A binder at this site on actin-related protein 2/3 complex subunit 5, from Chromadorea, faces a mixed chemical problem. The surface is largely helical, with alanines and larger nonpolar side chains set among histidines, amides and acids, so covering the greasy parts risks burying polar groups without partners. The binder was a 122-residue nanobody, numbered sequentially along its chain rather than by an antibody scheme. All structures and binding outcomes here were predicted from a model of the interface, and none was measured.

Target sequence: MSKNMQNTSYRKLDVDSFDPEQYDENDETVDTPGLGPDERAVQGFLSSNRLEDALHAALLSPPLKTKDQNVKDRATQLVTKVLQSFKNAEIEATVQKLSIEESDILMKYVYKSMEIGADAAVCQSLLAWHAQLVAKFGHGAIMRVFSGRQRL

Starting nanobody: QVQLQESGGGLVQAGGSLRLSCAASGRTSGINYMGWFRQAPGKEREFVAAVYRSGDYTYNADSVKGRFTISRDNAKNTVSLQMNSLKPEDTAVYYCAALRRELDTGEQTMYWGQGTQVTVSS

Predicted starting complex, target first:
Amino acid sequence: MSKNMQNTSYRKLDVDSFDPEQYDENDETVDTPGLGPDERAVQGFLSSNRLEDALHAALLSPPLKTKDQNVKDRATQLVTKVLQSFKNAEIEATVQKLSIEESDILMKYVYKSMEIGADAAVCQSLLAWHAQLVAKFGHGAIMRVFSGRQRL
Amino acid sequence: QVQLQESGGGLVQAGGSLRLSCAASGRTSGINYMGWFRQAPGKEREFVAAVYRSGDYTYNADSVKGRFTISRDNAKNTVSLQMNSLKPEDTAVYYCAALRRELDTGEQTMYWGQGTQVTVSS
Repeated sequence: MSKNMQNTSYRKLDVDSFDPEQYDENDETVDTPGLGPDERAVQGFLSSNRLEDALHAALLSPPLKTKDQNVKDRATQLVTKVLQSFKNAEIEATVQKLSIEESDILMKYVYKSMEIGADAAVCQSLLAWHAQLVAKFGHGAIMRVFSGRQRL
Repeated sequence: QVQLQESGGGLVQAGGSLRLSCAASGRTSGINYMGWFRQAPGKEREFVAAVYRSGDYTYNADSVKGRFTISRDNAKNTVSLQMNSLKPEDTAVYYCAALRRELDTGEQTMYWGQGTQVTVSS
């Protein structure tokens, strides 16, 4: 059953039960696989204290279609590192600048990073970001995540 | 200031169940997430589960998916963790946590309980 709008239509979602699925190998689109963000570009922005630029760069080329779990895990670790670089007071303003597409990608990384079992300091950061993403983008962000079967 | 009080820990045989509960008091408006972390001897404190204030969004670590269920009662400011199919590796001190957002500044602070011991014997 498809997920519905706010309060009246949505039930408690168990986003942790997403299963990776094999995708159809009829693949006219395979020529542009996302293999993760450019790690050197992201690190360069971080070392220059350009945190918003680092985040935008980290959200590029999410490795959603690859089966290579090492690629997925490295991307998740990099995004998580960028998220931790923000002070909690900066998170709300930064989320206001994200596009809907960027917020959907970020939401997937947050879910994956928490599933890996991050330590308490990392999870505090992840939950702070998630709270602001939900506050701005609401139930629609959740519905978009469920309509896609690609996982990090 | 938020105060968190856990209950429900104890000794249980492998395969058994326990239900943890945590009550929040004090400045509870603005608590966006409540959840559970655990720390086994010699290990870092790790995430177990969390639930958003609406009750609609839950997270579970991979190690507990399918076995643990988190729920929240906002009228009582409590969060509960139903732990089924317990394994010896679930043995840890379990800490309640709450993430509260300060309305005026947007600052988000994590508050912790004192912890409750869960021991799973084989």

## Variant 1: positions 57 and 108

Binder Tyr57 in CDR2, which lay against target Ile142, was mutated to Phe. So was Gln108 in CDR3, which had hydrogen-bonded to target Asn88 and Ala128. The predicted effect was positive, and both mutations were kept.

Phe57 reached the target's His139, Ile142, Met143 and Phe146, while Phe108 retained a backbone bond to Asn88 and covered Ala128, Ala131 and Gln132. Broader nonpolar contact may have helped, though neither mutation was tested alone.

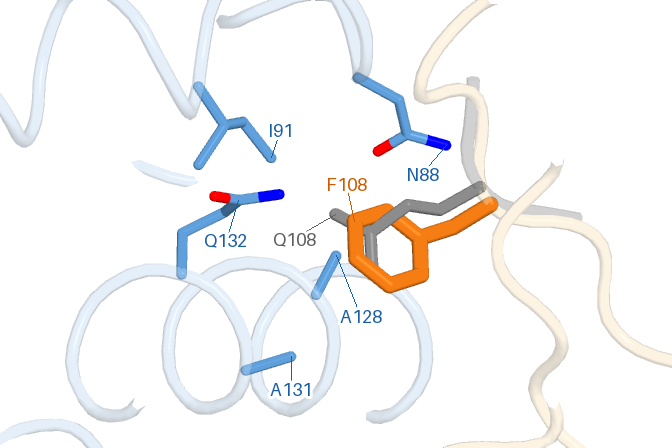
Gln108 to Phe near target Asn88, Ala128, Ala131 and Gln132, with the old side chain gray, the new one orange and target residues blue. Throughout, dashed lines are the polar contacts of just the one model drawn; the text goes by what most predictions agree on, which may be fewer bonds.

## Variant 2: positions 50 and 108

The mutations were Ala50 to Ser, at a CDR2 position with no steady target contact, and Phe108 to Leu, removing the ring over target Ala128 and Ala131. Predicted binding was far weaker than for variant 1.

The model could not place the nanobody reliably, leaving it unclear whether the added hydroxyl or the lost ring mattered.

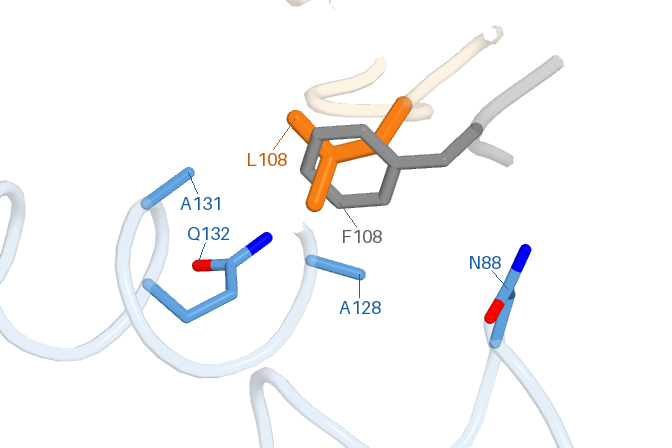
Phe108 to Leu beside target Asn88, Ala128, Ala131 and Gln132.

## Variant 3: position 59

Binder Tyr59 in CDR2 rested on target Tyr111, Met114 and His130 and hydrogen-bonded to the histidine. Mutating Tyr59 to Phe made the nanobody far more likely to bind, by the model, and this became the best design so far.

The ring kept those neighbors and added target Leu127, although binder Phe108 lost its bond to Asn88. The largely nonpolar pocket probably charged more for burying the hydroxyl than its hydrogen bond repaid.

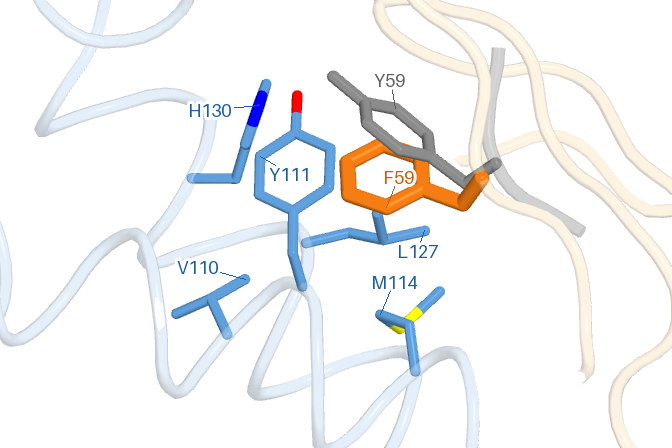
Tyr59 to Phe among target Tyr111, Met114, Leu127 and His130.

## Variant 4: position 107

Glu107 to Asp shortened a CDR3 side chain that only grazed target Asn88 and Ala89. Predicted binding was essentially unchanged, and variant 3 was retained.

Aspartate carried the same charge and made the same marginal contacts, as might be expected at the rim of an interface.

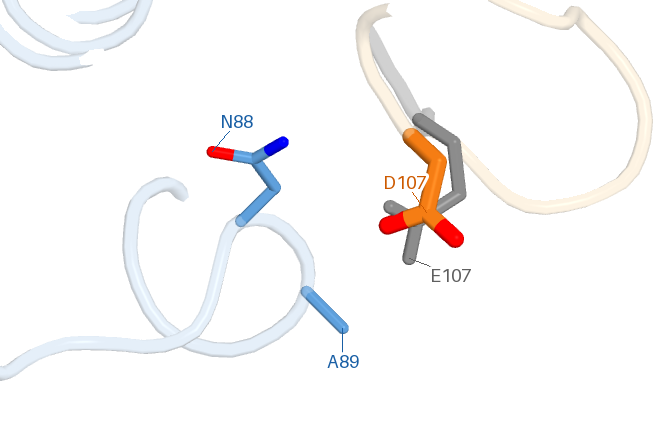
Glu107 to Asp near target Asn88 and Ala89.

## Variant 5: positions 52, 57, 99 and 108

This variant combined Tyr52 to Phe, Phe57 to Ile, Leu99 to Arg and Phe108 to Leu. The old residues touched, respectively, target Val134; His139 and Ile142; Gln124 and Leu127; and Asn88, Ala128 and Ala131. The predicted effect was strongly negative.

No dependable binding geometry emerged. Placing arginine's charge beside target Leu127 may have been costly, but the other mutations could also have been responsible.

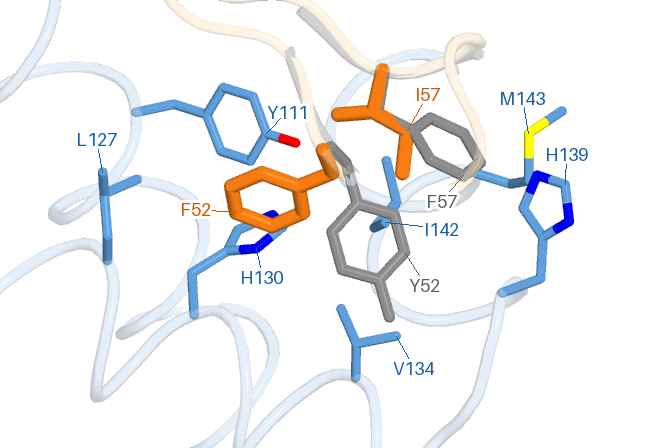
Phe57 to Ile and Tyr52 to Phe, laid onto the earlier design's pose near target Val134, His139 and Ile142.

## Variant 6: positions 32, 101, 107 and 108

Asn32 to Gln altered a CDR1 residue that brushed target Ala131, and Arg101 to Leu removed a CDR3 salt bridge to target Glu92. They came with Glu107 to Asp, at the rim, and Phe108 to Lys, replacing the ring on target Asn88, Ala128 and Ala131. Predicted binding was stronger than for variant 3, and all four were carried forward.

Leu101 now covered target Ala128, and Lys108 hydrogen-bonded to Asn88 and lay along Gln124. The unmutated binder Leu103 gained contact with Ala131 and a backbone bond to Gln132, while Gln32 and Asp107 touched little or nothing. CDR3 seemed to fit the helix better, though no single mutation could be credited.

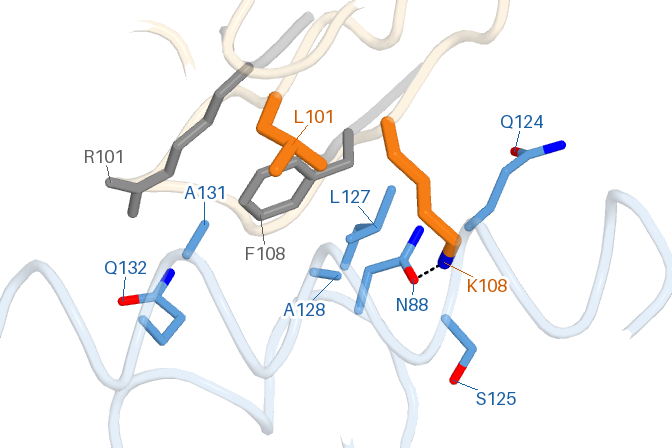
Phe108 to Lys and Arg101 to Leu near target Asn88, Gln124, Ala128 and Ala131.

## Variant 7: position 59

Phe59 to Ser replaced the ring seated among target Tyr111, Met114, Leu127 and His130. By the model, the result was much less likely to bind than variant 6.

The complex could not be modelled with confidence. Small, polar serine presumably left the pocket unfilled.

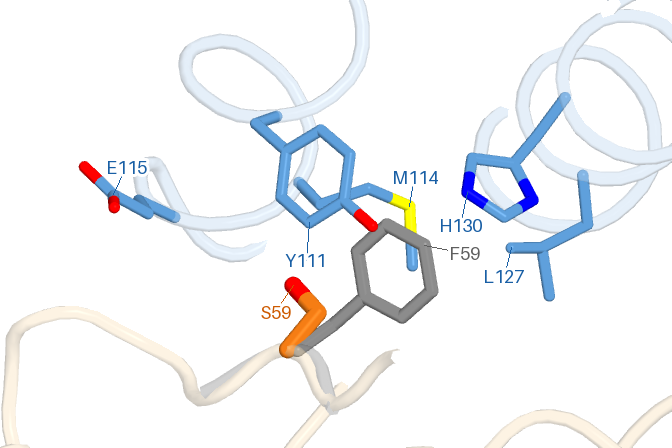
Phe59 to Ser, laid onto the earlier design's pose among target Tyr111, Met114, Leu127 and His130.

## Variant 8: positions 33, 52, 59 and 99

Tyr33 to Leu changed a CDR1 residue that both lay against and hydrogen-bonded to target Leu127, His130 and Ala131. It was joined by Tyr52 to Asn beside target Val134, Phe59 to Trp in the pocket, and Leu99 to Met beside target Gln124 and Leu127. Predicted binding weakened sharply.

The nanobody's placement was uncertain. Losing Tyr33's bonds and crowding the pocket with tryptophan were both plausible causes.

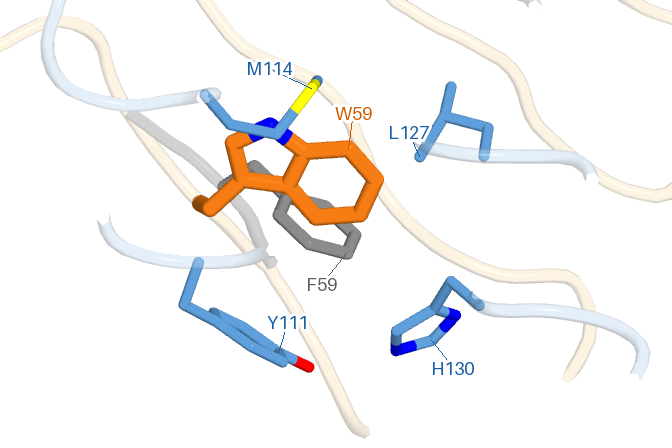
Phe59 to Trp, laid onto the earlier design's pose among target Tyr111, Met114, Leu127 and His130.

## Variant 9: positions 59 and 108

Phe59 to Ile, in the pocket, was paired with Lys108 to Leu, where lysine had engaged target Asn88 and Gln124. Together they had a large negative predicted effect.

Ile59 touched target Tyr111 and Met114 but fell short of Leu127 and His130. Leu108 bonded to Asn88 through backbone and lay on Ala128, and binder Tyr33 lost its bond to Ala131. Nonpolar character alone was apparently insufficient at 59, although Leu108 may have shared the cost.

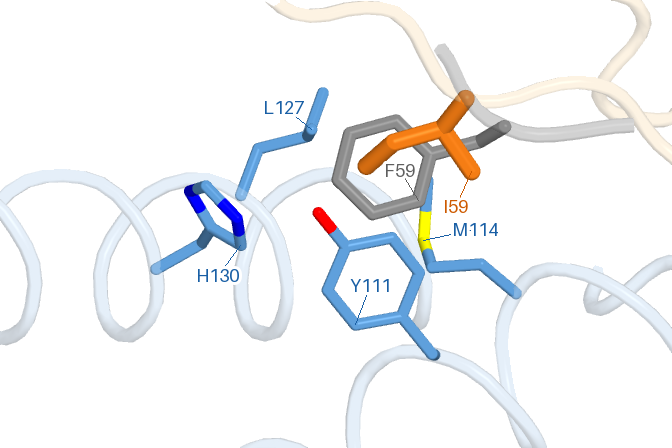
Phe59 to Ile among target Tyr111, Met114, Leu127 and His130.

## Variant 10: positions 57, 59, 103 and 106

CDR2 received Phe57 to Met, beside target His139 and Ile142, and Phe59 to Arg, in the pocket. CDR3 received Leu103 to Phe, beside target Ala131 and Gln132, and Gly106 to Val, in faint contact with Asn88. The model rated binding far less likely.

No credible complex resulted. A charge in the nonpolar pocket was a likely liability, but it was not isolated.

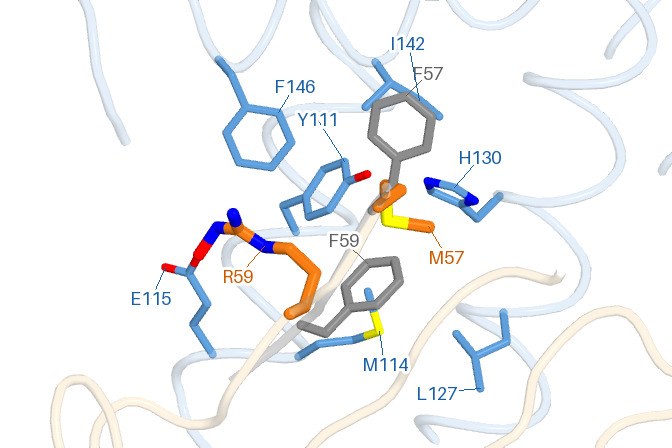
Phe59 to Arg and Phe57 to Met near target Tyr111, Met114, His130 and Ile142.

## Variant 11: positions 59 and 108

Phe59 to Tyr and Lys108 to Gln restored the starting residues in the pocket and beside target Asn88 and Gln124. Against variant 6, predicted binding was much weaker.

Tyr59 regained its hydrogen bond to target His130 and lost Leu127, while Gln108 still bonded to Asn88 but left Gln124. This mirrored variant 3, suggesting that the hydroxyl explained at least part of the loss.

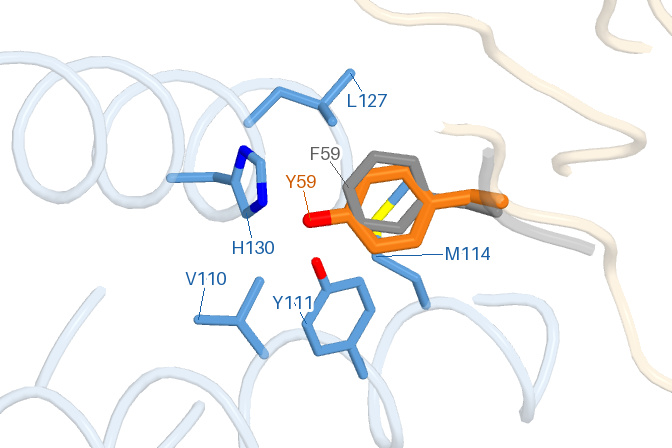
Phe59 to Tyr among target Tyr111, Met114, Leu127 and His130.

## Variant 12: positions 101 and 105

The CDR3 mutations were Leu101 to Val, over target Ala128, and Thr105 to Gln, at the fringe of Asn88 and Ala89. The predicted effect was neutral, and neither was adopted.

Val101 touched target Ala128 and Ala131, binder Leu103 extended to Ala135, and Gln105 remained peripheral. The flat alanine surface seemed to accept either aliphatic residue.

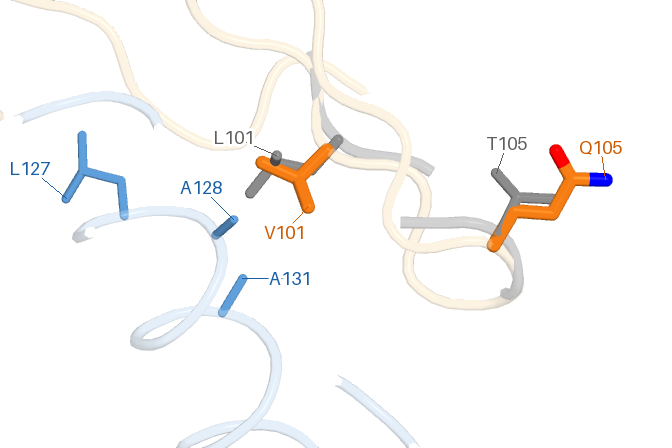
Leu101 to Val and Thr105 to Gln, with target Leu127, Ala128 and Ala131.

## Variant 13: positions 57, 99, 108 and 110

Phe57 to Gly removed the ring on target His139 and Ile142, and Leu99 to Ala trimmed a contact with Gln124 and Leu127. Lys108 to His and Met110 to Val changed other neighbors of target Gln124. By the model, this variant was about as likely to bind as variant 6, which was retained.

Gly57 made a backbone bond to target Tyr111, and binder Tyr52 gained His130 and Ile142, perhaps compensating for the missing ring. Ala99 lost steady contact, whereas His108 and Val110 preserved their predecessors' interactions.

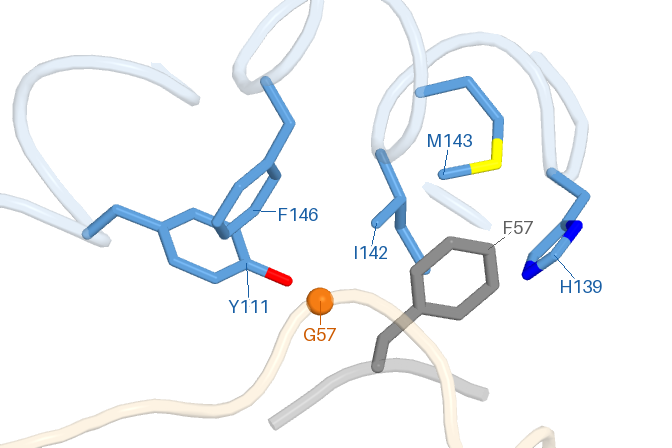
Phe57 to Gly near target Tyr111, His139 and Ile142.

## Variant 14: positions 33, 54, 57 and 101

Tyr33 to Met replaced the ring bonded to target Leu127, His130 and Ala131. It came with Ser54 to Asn and Phe57 to Tyr, both near target His139, and Leu101 to Pro, over Ala128. The predicted effect was markedly negative.

The nanobody shifted. Met33 touched target Tyr111 and His130 without hydrogen bonding, Tyr57 lay on Ile142, Met143 and Phe146, Pro101 moved to Ala131, and Asn54 had no steady partner. Binder Phe59 lost Leu127 and His130, hinting that Tyr33 had helped keep it seated.

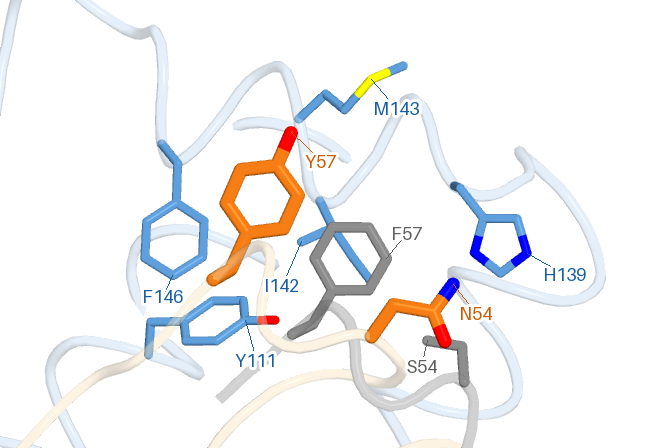
Phe57 to Tyr and Ser54 to Asn near target His139, Ile142, Met143 and Phe146.

## Variant 15: positions 52, 57, 101 and 103

The mutations were Tyr52 to Phe, Phe57 to Leu, Leu101 to Phe and Leu103 to Asp. The old residues touched, in order, target Val134; His139 and Ile142; Ala128; and Ala131 and Gln132. Predicted binding hardly moved, so none was kept.

Phe52 and Leu57 maintained the earlier contacts, Phe101 covered target Ala131, and Asp103 disengaged. Binder Asp56 gained a hydrogen bond to target His139, while Lys108 traded its Asn88 bond for a backbone bond to Gln124. Gains and losses may have cancelled.

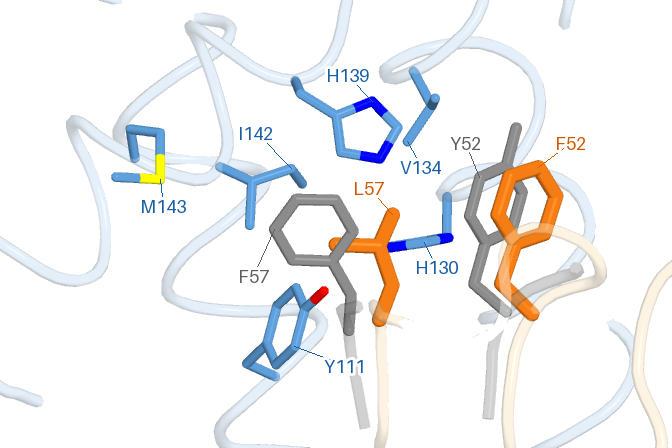
Phe57 to Leu and Tyr52 to Phe near target His130, Val134, His139 and Ile142.

## Variant 16: position 33

Tyr33 to Ile replaced a residue that lay on the target's helix and hydrogen-bonded to His130 and the backbone of Leu127 and Ala131. This alone left the nanobody far less likely to bind, by the model.

No reliable placement was found. Isoleucine lacks both the ring and the hydroxyl, so either loss may have mattered.

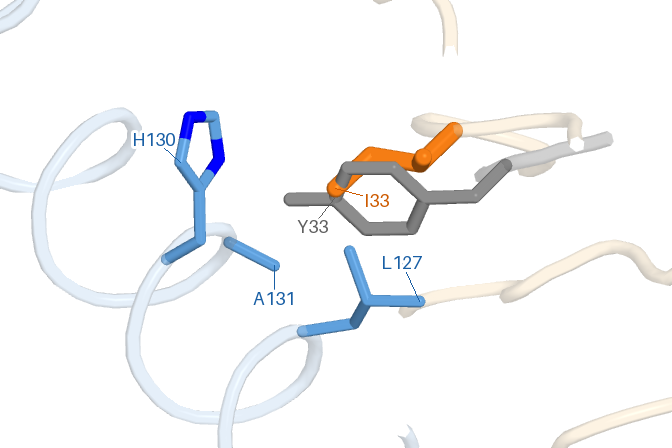
Tyr33 to Ile beside target Leu127, His130 and Ala131.

## The resulting design and the target's preferences

Variant 6 was the best overall, with a confidently modelled interface and far stronger predicted binding than the start. It carried Gln32, Phe57, Phe59, Leu101, Asp107 and Lys108.

Final nanobody: QVQLQESGGGLVQAGGSLRLSCAASGRTSGIQYMGWFRQAPGKEREFVAAVYRSGDFTFNADSVKGRFTISRDNAKNTVSLQMNSLKPEDTAVYYCAALRLELDTGDKTMYWGQGTQVTVSS

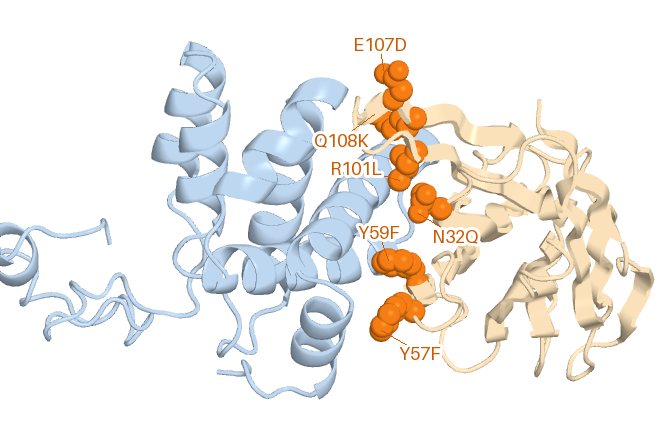
The final complex, with the target pale blue, the binder pale orange and side chains that differ from the start as orange spheres.

The predictions favored two aromatic anchors on the binder: Phe59, filling the pocket of target Tyr111, Met114, Leu127 and His130, and Tyr33, stacking against and hydrogen-bonding to the adjoining helix. Every replacement of either fared much worse, though often alongside other mutations. The clearest things to avoid were a hydroxyl or a small polar residue at 59 and an aliphatic residue at 33.

Elsewhere the predictions were more permissive. They favored nonpolar cover of target Ala128 or Ala131 from binder position 101, with no need for the Glu92 salt bridge, and accepted Lys or His at 108 near target Asn88 and Gln124. Leu108 appeared only in poor variants but was never isolated. Binder positions 52, 57, 99, 103, 105, 107 and 110 tolerated some change. The framework contacts went untested: binder Phe37, Phe47 and Trp112 covered the patch around target Met114, Ala120 and Cys123, and Lys65 formed a salt bridge with target Glu115.